The target was probable plastid-lipid-associated protein 11 (PAP11), a chloroplast protein of Arabidopsis thaliana. The site considered here spanned helices, strands and loops, and mixed aromatic side chains with charges of both signs. The binder was an antibody Fv.

Target sequence: CSIFANPAQRAKRKLLELISEEDRGLRTQKDPKKRDEIVNAIESMTVIGRSSITTDDSLSATWRLLWTTEKEQLFIIEKAGLFGTTAGDVLQVIDVNKRILNNVITFPPDGVFFVRSDIDIASPQRVNFRFNSAVLRGKNWELPLPPFGKGWFENVYMDGEIRVAKDIRGDYLIVDRAPYNWTESFV

Starting design: VH: QVQLQESGPGLVKPSQTLSLTCTVSGYTFTSYYIHWVRQAPGQGLEWMGSINPSGGSTSYNQKFKDRLTISKDTSKNQVVLTMTNMDPVDTATYYCARDSGYDFFYYGMDVWGHGTLVTVSS VL: DIVMTQTPLSLPVTPGEPASISCRASQSVSSYLAWYQQKPGQAPRLLIYDASNRATGIPPRFSGSGYGTDFTLTINNIESEDAAYYFCQQYDNWPYTFGEGTKVEIK

Modelled complex:
């Protein structure tokens, strides 16, 4: 019976159900009605998460992409097959104490696109970041790429399982805690 | 020769729906976010919202959330602003503008359309 | 919403001299600030982003500085074509907001 589930659990379940078959956002790109439903569910999570601290030590994790509106990530995921591979897990690896954020797109078995960033906690829910290096790596080769740019994202909701964020451009990100730790030693 | 061009009606009656089109050329349509900004006569600039043309993701100034829709038509290289229930206070020049950002970054709006004046009057 | 307050609202200038425009945010916006120029009858033109970085094609006589709540646009060696309105814009928090503008006029 729903009277025993708290409002946060109901809102979280609804959000996760809405994104579950959206291919990390690729299907949503062509479906504005579905996107609006997901954004409305994100706003419910934002209200629930208001006033919480989402930038403490619990932000340090390997986060795995569930859904996004960010066009560059979705392009890379969609077009990986044209380059003879598929996109595996897409990750944000955050360590608040070391002030590091690494964006990782995996291309099994050996490929990775890896962007290292410095981060700075700007408020209880906001993280500033600046890219400082990027690498595209294959089985026996590595290509460093020039990094540039900075921005912010706001974690509008975070718990032991998921994090919901919005960024400076108005894009959304929904991630869960991966059941593994990713480190540069794999790269 | 990157170019943005707004088109639509110059006069709208109160309570009617405004539809403005921003047509882009000279670059890959899906590569840059498009913003809508308005400027009432003799006043400053007001950000209304933006769209990612690749996926159609939108962000809105909460002031307009209930009556503003930004959409795209990739086959025509167009972004469309639709705003319902127009009021004389909505009289303004409406601009579309290209965001020069990359990934999570915002580097300002580097290319603007010429603007189109919309007067809301009976 | 973050309120951006510009001073002065009107600035008469003489060609060849420097001019400065101030922009104050109602709360810290870190370095997330842009400056635009708008000539009469034209759309705005991006001058500065990230408080101090010149946009592509902007002459070096335009410079920006500041961090947090207080920002300055400086125009060295004013030219007659610099007569325009100048606006700051913060992008630290939604909605993005603009200052009221400063009208720069040639004396």
């Amino acid at each position: 019976c729903s009277i025993f589930a708290n409002p946060a659990q109901r809102a979280k379940r609804k959000l996760l159900e809405l994104i579950s078959e959206e291919d990390r956002g690729l299907r949503t790109q062509k479906d504005p009605k579905k996107r609006d439903e997901i954004v409305n569910a994100i706003e419910s999570m934002t209200v629930i998460g208001r006033s919480s601290i989402t930038t403490d030590d619990s932000l340090s994790a390997t986060w795995r992409l569930l859904w996004t509106t960010e066009k560059e990530q979705l392009f890379i995921i969609e077009k990986a097959g044209l380059f003879g591979t598929t996109a595996g897990d897409v990750l944000q690896v955050i360590d608040v104490n070391k002030r590091i954020l690494n964006n990782v797109i995996t291309f099994p078995p050996d490929g990775v696109f890896f962007v290292r960033s410095d981060i700075d906690i700007a408020s209880p829910q906001r993280v500033n970041f600046r890219f400082n290096s990027a690498v595209l790596r294959g089985k026996n080769w590595e290509l460093p790429l020039p990094p540039f740019g900075k921005g912010w994202f706001e974690n509008v909701y975070m718990d032991g399982e998921i994090r919901v964020a919005k960024d400076i451009r108005g894009d959304y990100l929904i991630v869960d805690r991966a059941p593994y730790n990713w480190t540069e030693s794999f790269v | 020769q990157v170019q943005l061009q707004e088109s639509g009606p110059g006069l709208v009656k109160p309570s009617q729906t405004l539809s403005l089109t921003c047509t882009v050329s000279g670059y890959t349509f899906t590569s840059y976010y498009i913003h809508w900004v308005r400027q009432a006569p003799g006043q400053g600039l007001e950000w209304m919202g933006s769209i990612n043309p690749s996926g159609g993701s939108t962000s809105y100034n909460q002031k307009f959330k209930d009556r503003l829709t930004i959409s795209k038509d990739t086959s025509k290289n167009q972004v469309v602003l639709t705003m319902t229930n127009m009021d004389p206070v909505d009289t303004a020049t409406y601009y579309c503008a290209r965001d020069s950002g990359y990934d999570f970054f915002y580097y300002g709006m580097d290319v603007w359309g010429h603007g189109t004046l919309v007067t809301v009057s009976s | 919403d973050i309120v951006m307050t510009q001073t002065p609202l009107s600035l008469p200038v003489t060609p060849g001299e420097p001019a400065s425009i101030s922009c104050r945010a109602s709360q810290s916006v870190s370095s997330y600030l842009a400056w635009y120029q708008q000539k009469p009858g034209q759309a705005p033109r991006l001058l500065i982003y990230d408080a101090s970085n010149r946009a592509t094609g902007i002459p070096p006589r335009f410079s920006g500085s500041g961090y947090g709540t207080d920002f300055t646009l400086t125009i060295n060696n004013i030219e007659s074509e610099d007569a325009a309105y100048y606006f700051c814009q913060q992008y630290d928090n939604w909605p993005y907001t603009f200052g009221e503008g400063t009208k720069v006029e040639i004396k």

All structures and binding outcomes below were computed rather than measured. Numbering runs sequentially along each chain, not by an antibody scheme. Binder residues are marked heavy or light, and all others belong to the target.

The first mutant combined heavy S54D in CDR-H2 with heavy D103G and heavy F104L in CDR-H3. The starting design had no reliable placement on the target, so the old residues had no assignable partners. For this variant, predicted binding remained equally poor, and the swaps were dropped.

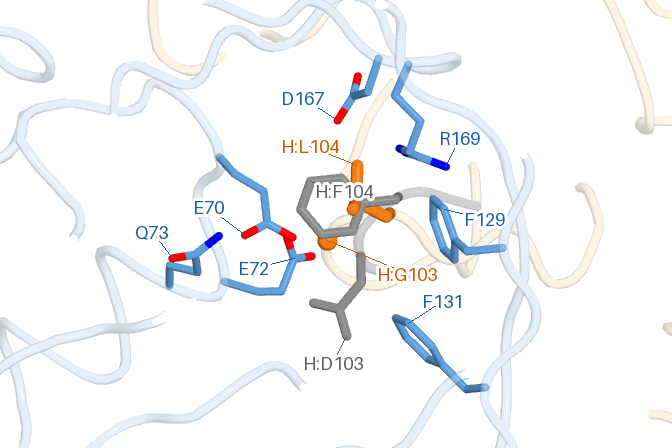
Heavy F104L and heavy D103G are shown near target E72, F131 and R169, with old side chains gray, new ones orange and target residues blue. Throughout, dashed lines are the polar contacts of just the one model drawn; the text follows the consensus of the predictions, so the two can differ.

The second mutant, heavy F104W, enlarged the aromatic side chain. It was likely a wash, with binding predicted to be as poor as before. The Fv still had no settled position, and the starting design was retained.

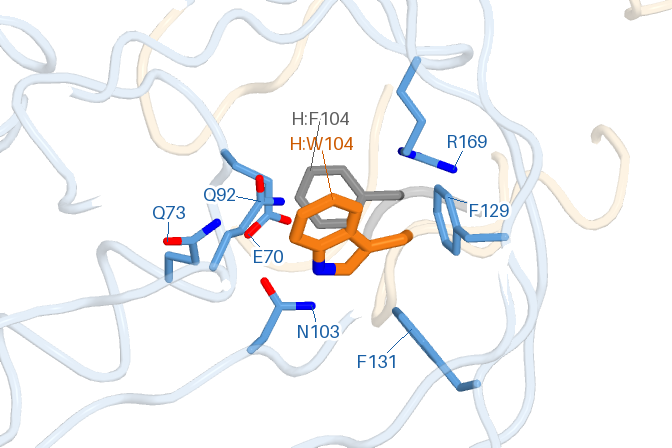
Heavy F104W is shown with target F129, F131 and R169.

The third mutant joined heavy F104L to light S30D and light S31D in CDR-L1. These swaps were predicted to strengthen binding, making this the best design so far. Its placement remained uncertain, so no contact explained the gain, although the added negative charge may have suited basic target residues.

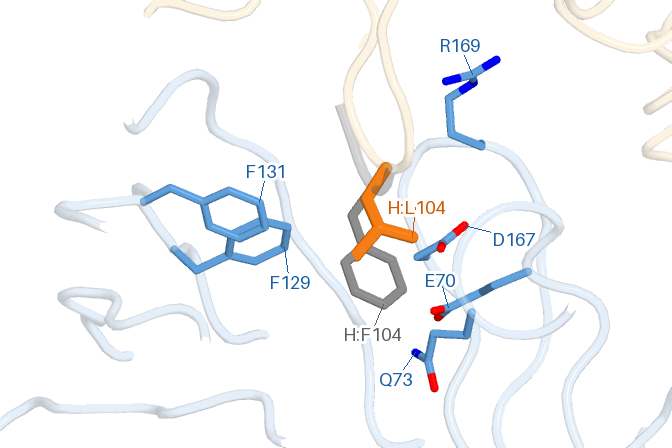
Heavy F104L is shown with target F131, D167 and R169.

On that background, the fourth mutant introduced heavy T30Y, heavy G56Y, light D30L, light Y91F and light Y96L, all at positions without known partners. Predicted affinity went down. This more hydrophobic set produced no dependable interface and was discarded, with no single swap identifiable as the cause.

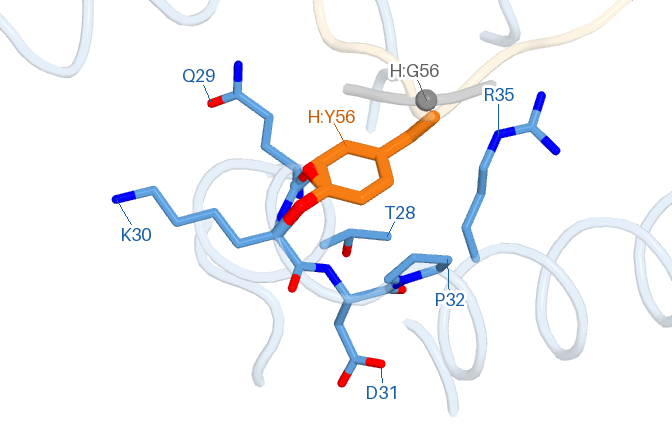
Heavy G56Y is shown with target Q29, P32 and R35.

The fifth mutant removed negative charges, their partners also unknown, through heavy D103N, light D30S and light D31S. According to the structural model, these swaps decreased binding. Placement stayed unresolved, but together with the third mutant the result suggested that the light-chain aspartates were useful, and they stayed.

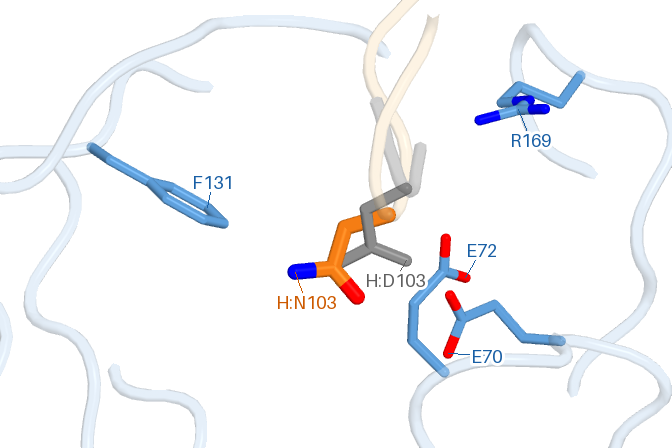
Heavy D103N is shown with target E70, E72 and R169.

The sixth mutant carried heavy G56Q, heavy Y102V, heavy L104Q and light W94D, again replacing residues with no assignable contacts. For this variant, modelled binding deteriorated, and the set was dropped. Losing aromatic and aliphatic surface may have mattered, but there was no trustworthy complex to confirm it.

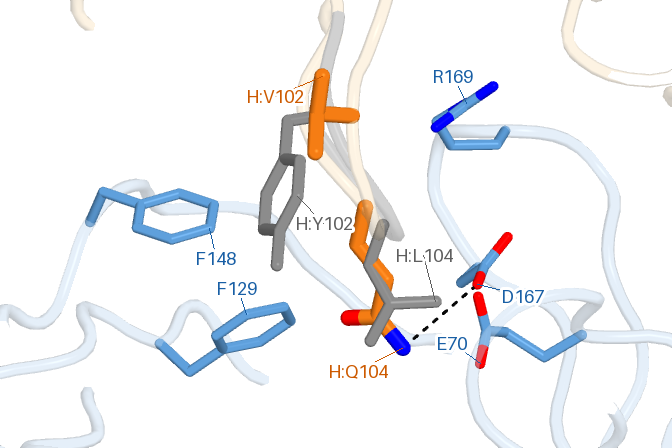
Heavy L104Q and heavy Y102V are shown with target F129, F148 and R169.

The seventh mutant made heavy S57Y, heavy Y102R, heavy D103Y, heavy Y107S and light D92N in the same unplaced parent. The set was likely a large improvement in predicted binding, and it became the best design so far.

The Fv now had a defined position. Heavy Y57 lay against R35, V39, W67 and T69, the backbone of heavy Y103 hydrogen-bonded to E72, and light N92 engaged R126 through both backbone and side chain. Heavy R102 only grazed E72 and R169, while heavy S107 made no lasting contact. Tyrosine plausibly covered a patch too broad for serine, and removing an aspartate near E72 may have eased repulsion, but no swap was tested alone.

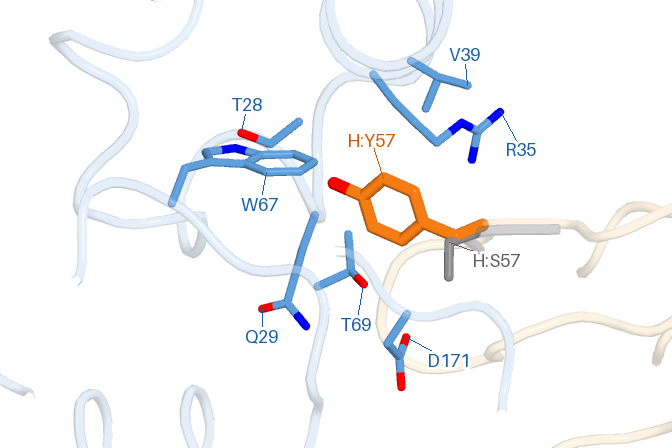
Heavy S57Y is shown with target R35, V39, W67 and T69.

The eighth mutant, heavy G56D, replaced a glycine whose backbone hydrogen-bonded to R35. The swap was predicted to weaken binding greatly and was rejected. The Fv lost its defined placement. Although aspartate might seem a natural partner for arginine, the loop probably needed glycine's small size or backbone freedom.

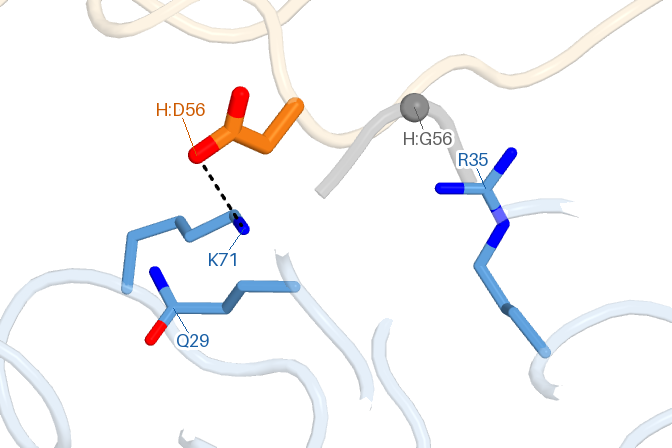
Heavy G56D is shown with target Q29, R35 and K71.

The ninth mutant, heavy R102H, changed the arginine that grazed E72 and R169. Predicted affinity went up slightly, and the swap was carried forward. The histidine rested against F148, so the gain may have come from ring packing, from less positive charge beside R169, or from both.

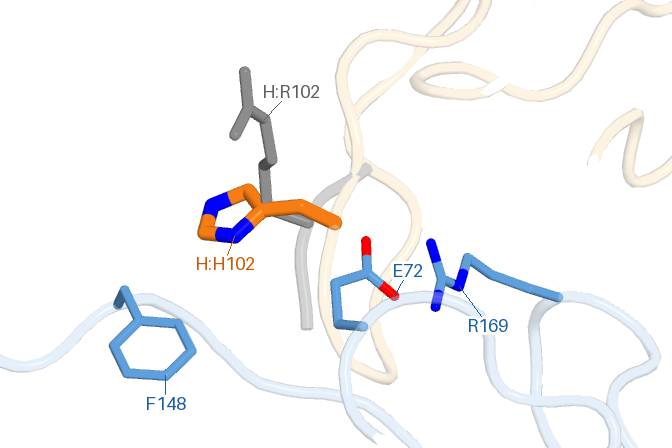
Heavy R102H is shown with target E72, F148 and R169.

The tenth mutant combined heavy Y57E, heavy F105T and light N92Q. The tyrosine had covered R35, V39, W67 and T69, the phenylalanine had lain along F148, G149 and K150, and the asparagine had bonded to R126. According to the structural model, binding was essentially unaffected, and the swaps were not kept.

Heavy E57 formed a salt bridge with R35 but left V39 and W67 and approached the like-charged D171. Heavy T105 gave up F148 while gaining F131 and a backbone hydrogen bond to R169. Light Q92 bonded to R126, N128 and W152. Elsewhere, the bond between heavy G56 and R35 disappeared. New polar contacts apparently did no more than offset the losses.

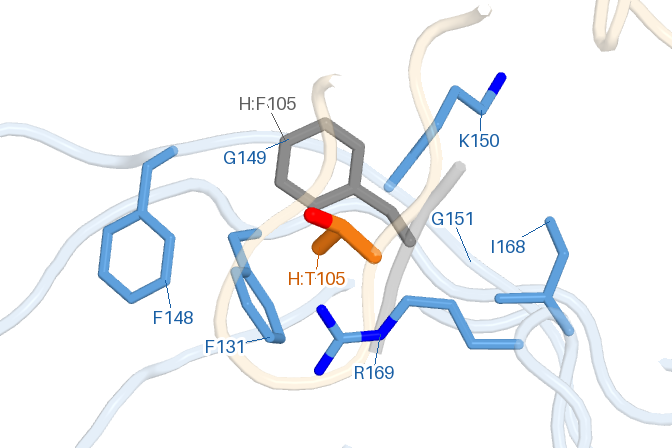
Heavy F105T is shown with target F131, F148, K150 and R169.

The eleventh mutant made heavy G55E and heavy G101I. The former glycine had bonded to R35 through its backbone, and the latter had brushed R169. For this variant, predicted binding deteriorated sharply, and both swaps were discarded. No reliable placement survived. The resemblance to heavy G56D suggested that the CDR-H2 glycines tolerated acidic side chains poorly, although the isoleucine could also have been responsible.

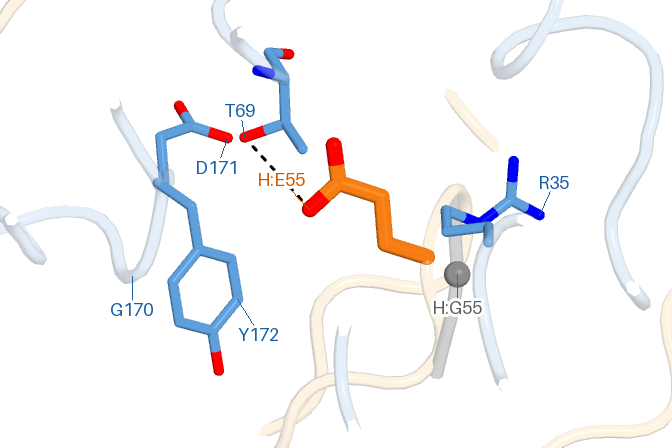
Heavy G55E is shown with target R35, T69 and D171, with the old binder laid onto the new pose.

The twelfth mutant carried heavy S59N, heavy H102D and heavy S107Y. Heavy S59 had skimmed K166, R169 and G170, heavy H102 had rested on F148, and heavy S107 had lacked a steady partner. In predicted binding the set was likely a wash, and it was not adopted. Heavy N59 hydrogen-bonded to K166 and heavy Y107 to the backbone of F148. However, heavy D102 sat near the acidic E72 and heavy Y103 lost packing, which may have cancelled those gains.

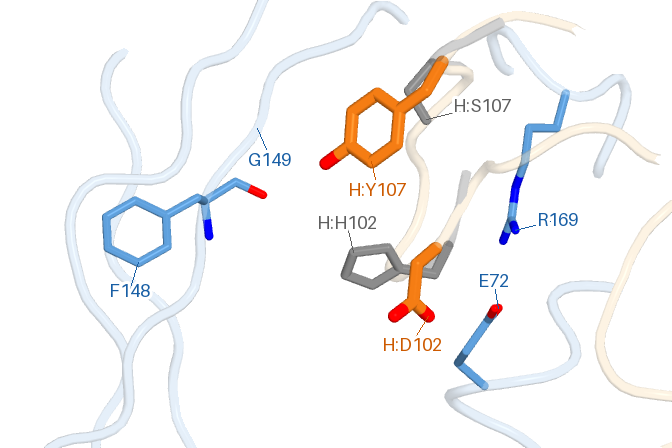
Heavy H102D and heavy S107Y are shown with target E72, F148 and G149.

The thirteenth mutant combined heavy S31D, heavy H102S and heavy S107Y. The backbone of heavy S31 had bonded to K71, while heavy H102 had contacted F148 and heavy S107 had been free. The swaps were predicted to strengthen binding, and this became the best design so far.

Heavy D31 kept the backbone bond, and its charge may have complemented K71, although no salt bridge appeared. Heavy S102 lightly touched E72 and R169, as heavy Y107 did F148 and G149. Nearby, heavy L104 gained packing against D167 and heavy F105 against F129, while heavy Y103 left F148. A small neutral residue at heavy position 102 perhaps let CDR-H3 settle better, but the contributions could not be separated.

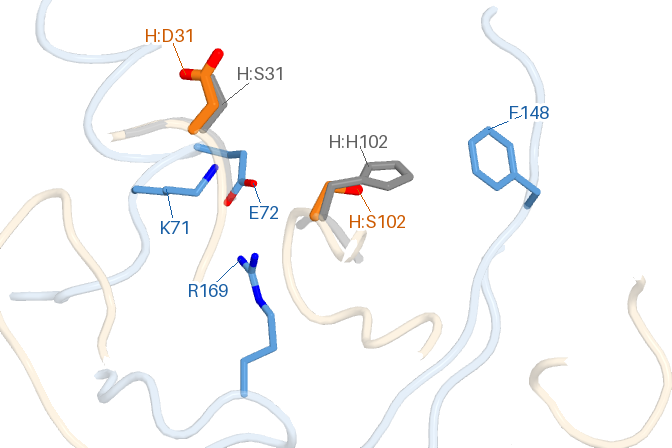
Heavy H102S and heavy S31D are shown with target K71, E72 and F148.

The fourteenth mutant made heavy S59N and heavy S102D, replacing serines that had only skimmed the target near K166 and E72, respectively. Predicted affinity stayed about the same, so both serines remained. Heavy N59 again bonded to K166, while heavy D102 again approached E72, and heavy Y103 lost its backbone bond to that glutamate. As in the twelfth mutant, repulsion may have masked a useful hydrogen bond.

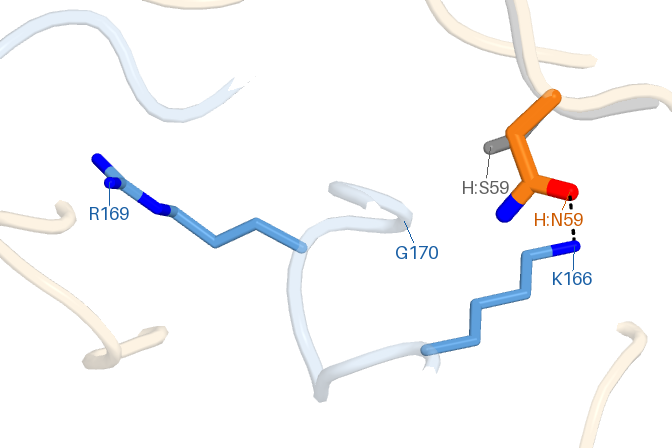
Heavy S59N is shown with target K166, R169 and G170.

The fifteenth mutant introduced heavy S50I, heavy G101S and light Y32W. Heavy S50 had had no steady partner, and heavy G101 had brushed R169. Light Y32 had packed against K150, G151, W152 and I168 and hydrogen-bonded to N128 and the G151 backbone. According to the structural model, the set left binding about the same, and it was not kept. Light W32 preserved the packing without the hydrogen bonds, heavy S101 bonded to R169, and heavy I50 scarcely reached that arginine. Gains and losses seemed to balance.

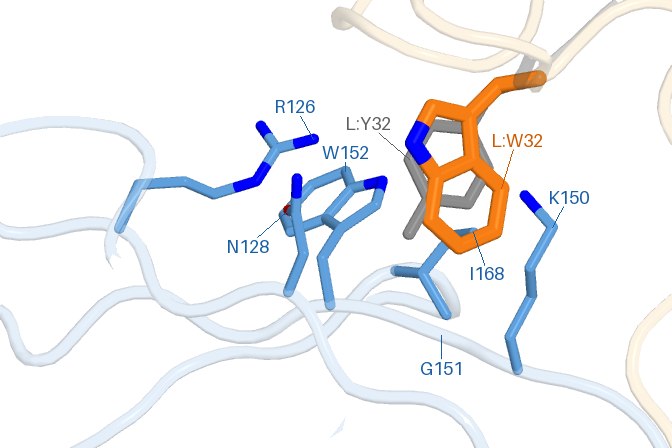
Light Y32W is shown with target N128, K150, W152 and I168.

The sixteenth mutant carried heavy G101E and heavy Y107M, at positions that had made glancing contact with R169 and with F148 and G149, respectively. For this variant, modelled binding persisted nearly unchanged, and neither swap was retained. Neither new residue held a steady contact, suggesting that both were peripheral. Heavy Y103 lost its hold on E70 and E72, but heavy L104 picked up E72 and F131, perhaps in compensation.

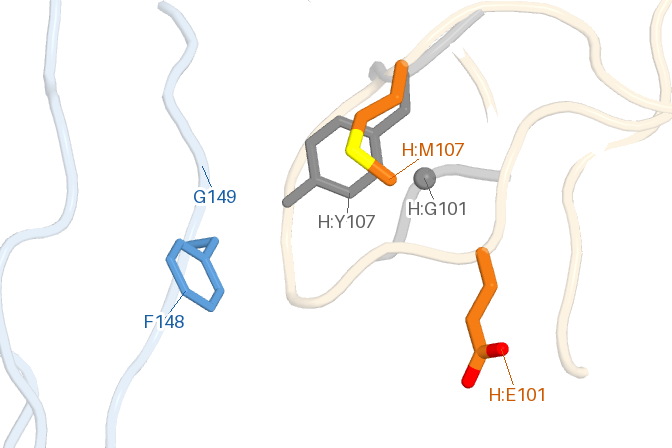
Heavy Y107M and heavy G101E are shown with target F148 and G149.

The seventeenth mutant combined heavy D31S, heavy S102D and heavy Y103W. The aspartate had bonded to K71, and the serine had grazed E72 and R169. The tyrosine had packed against E70, E72, Q73 and F131, with hydrogen bonds to E72 and target N103. The set was likely a slight setback for predicted binding and was dropped.

Heavy W103 kept the backbone bond to E72 and packed against E72, I76 and F148, but lost the bond to target N103. The other swapped positions kept their contacts, while heavy F105 left F129. Either the altered ring fit or less suitable charges near K71 and E72 could have explained the decline.

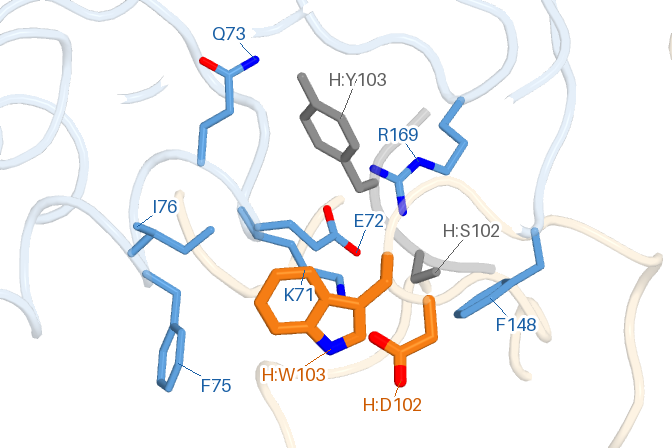
Heavy Y103W and heavy S102D are shown with target E72, I76 and F148.

The eighteenth mutant brought together heavy S59N, heavy G101S and light Y32W. The old heavy-chain residues had made marginal contacts around K166 and R169, and the tyrosine had occupied the patch around W152 while bonding to N128 and G151. The swaps were predicted to strengthen binding slightly, making this the best design so far.

Heavy N59 bonded to K166, light W32 retained the packing, and heavy S101 had no steady partner. CDR-H3 adjusted so that the backbone of heavy S102 bonded to K71, and heavy L104 took over the backbone bond to E72 from heavy Y103. Comparison with the fifteenth mutant suggested a benefit from heavy N59, although the absence of heavy S50I could also have mattered.

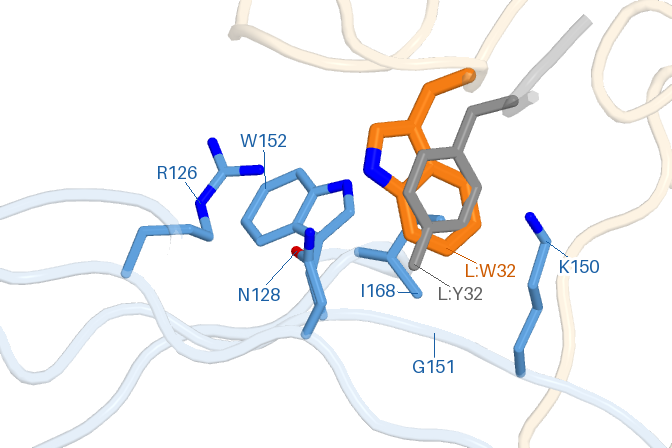
Light Y32W is shown with target K150, G151, W152 and I168.

The nineteenth mutant made heavy Y107W and light N92Y. The tyrosine had lightly touched F148, G149 and K150, and the asparagine had held R126 through backbone and side chain. Predicted affinity went down steeply, and the swaps were rejected. The Fv adopted a different pose, in which light Y92 reached D120, I121 and A122 and bonded through its backbone to R126 and N128, while heavy W107 found no lasting contact. The added bulk may have displaced the interface, though neither swap could be blamed alone.

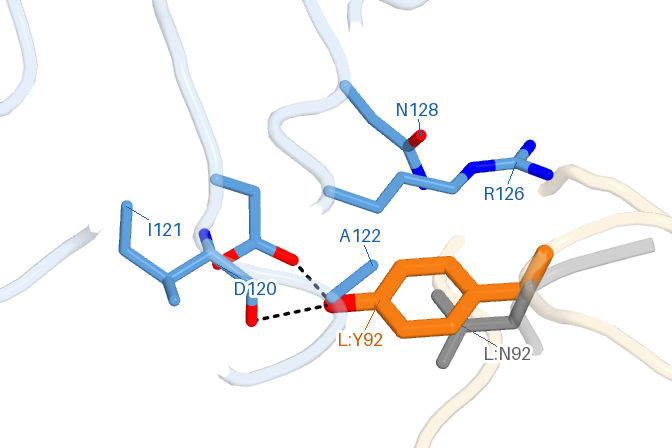
Light N92Y is shown with target D120, A122 and R126, with the old binder laid onto the new pose.

The best design overall was the eighteenth mutant, which had a confidently modelled interface and far better predicted binding than the start.

Final design: VH: QVQLQESGPGLVKPSQTLSLTCTVSGYTFTDYYIHWVRQAPGQGLEWMGSINPSGGYTNYNQKFKDRLTISKDTSKNQVVLTMTNMDPVDTATYYCARDSSSYLFYYGMDVWGHGTLVTVSS VL: DIVMTQTPLSLPVTPGEPASISCRASQSVDDWLAWYQQKPGQAPRLLIYDASNRATGIPPRFSGSGYGTDFTLTINNIESEDAAYYFCQQYNNWPYTFGEGTKVEIK

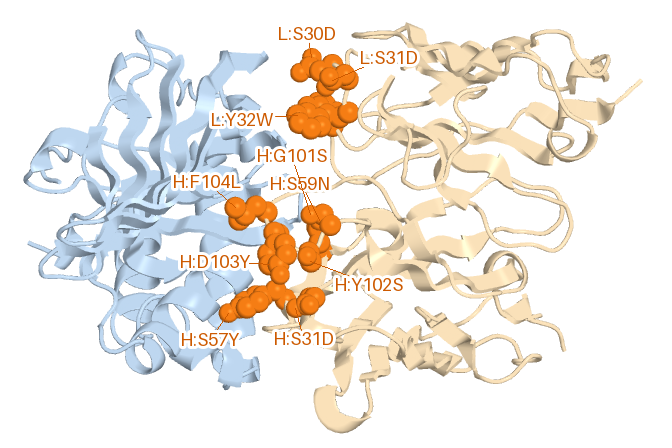
The whole final complex is shown with the target pale blue, the binder pale orange and side chains that differ from the start as orange spheres.

Taken together, the predictions favored aromatic packing bordered by polar contacts. In the heavy chain, this meant heavy Y57 against R35, V39, W67 and T69, heavy Y33 against K71, R169 and D171, and the small amide of heavy N59 bonding to K166. In CDR-H3, they favored a small neutral residue, heavy S102, followed by heavy Y103, heavy L104 and heavy F105 covering E72, F131 and the stretch from F148 to K150. Polar replacements at heavy positions 57 and 105 only broke even in the combination tested.

In the light chain, the predictions favored tyrosine or tryptophan at light position 32, alongside light W94, over W152 and I168. They also favored acidic residues in CDR-L1, with light D30 bonding to N128 and light D31 pairing with K150, and an amide at light position 92 beside R126. The changes to avoid, several inferred only from combined swaps, were acidic replacements for heavy G55 and heavy G56, negative charge at heavy position 102 beside E72, and added bulk at light position 92 together with heavy position 107.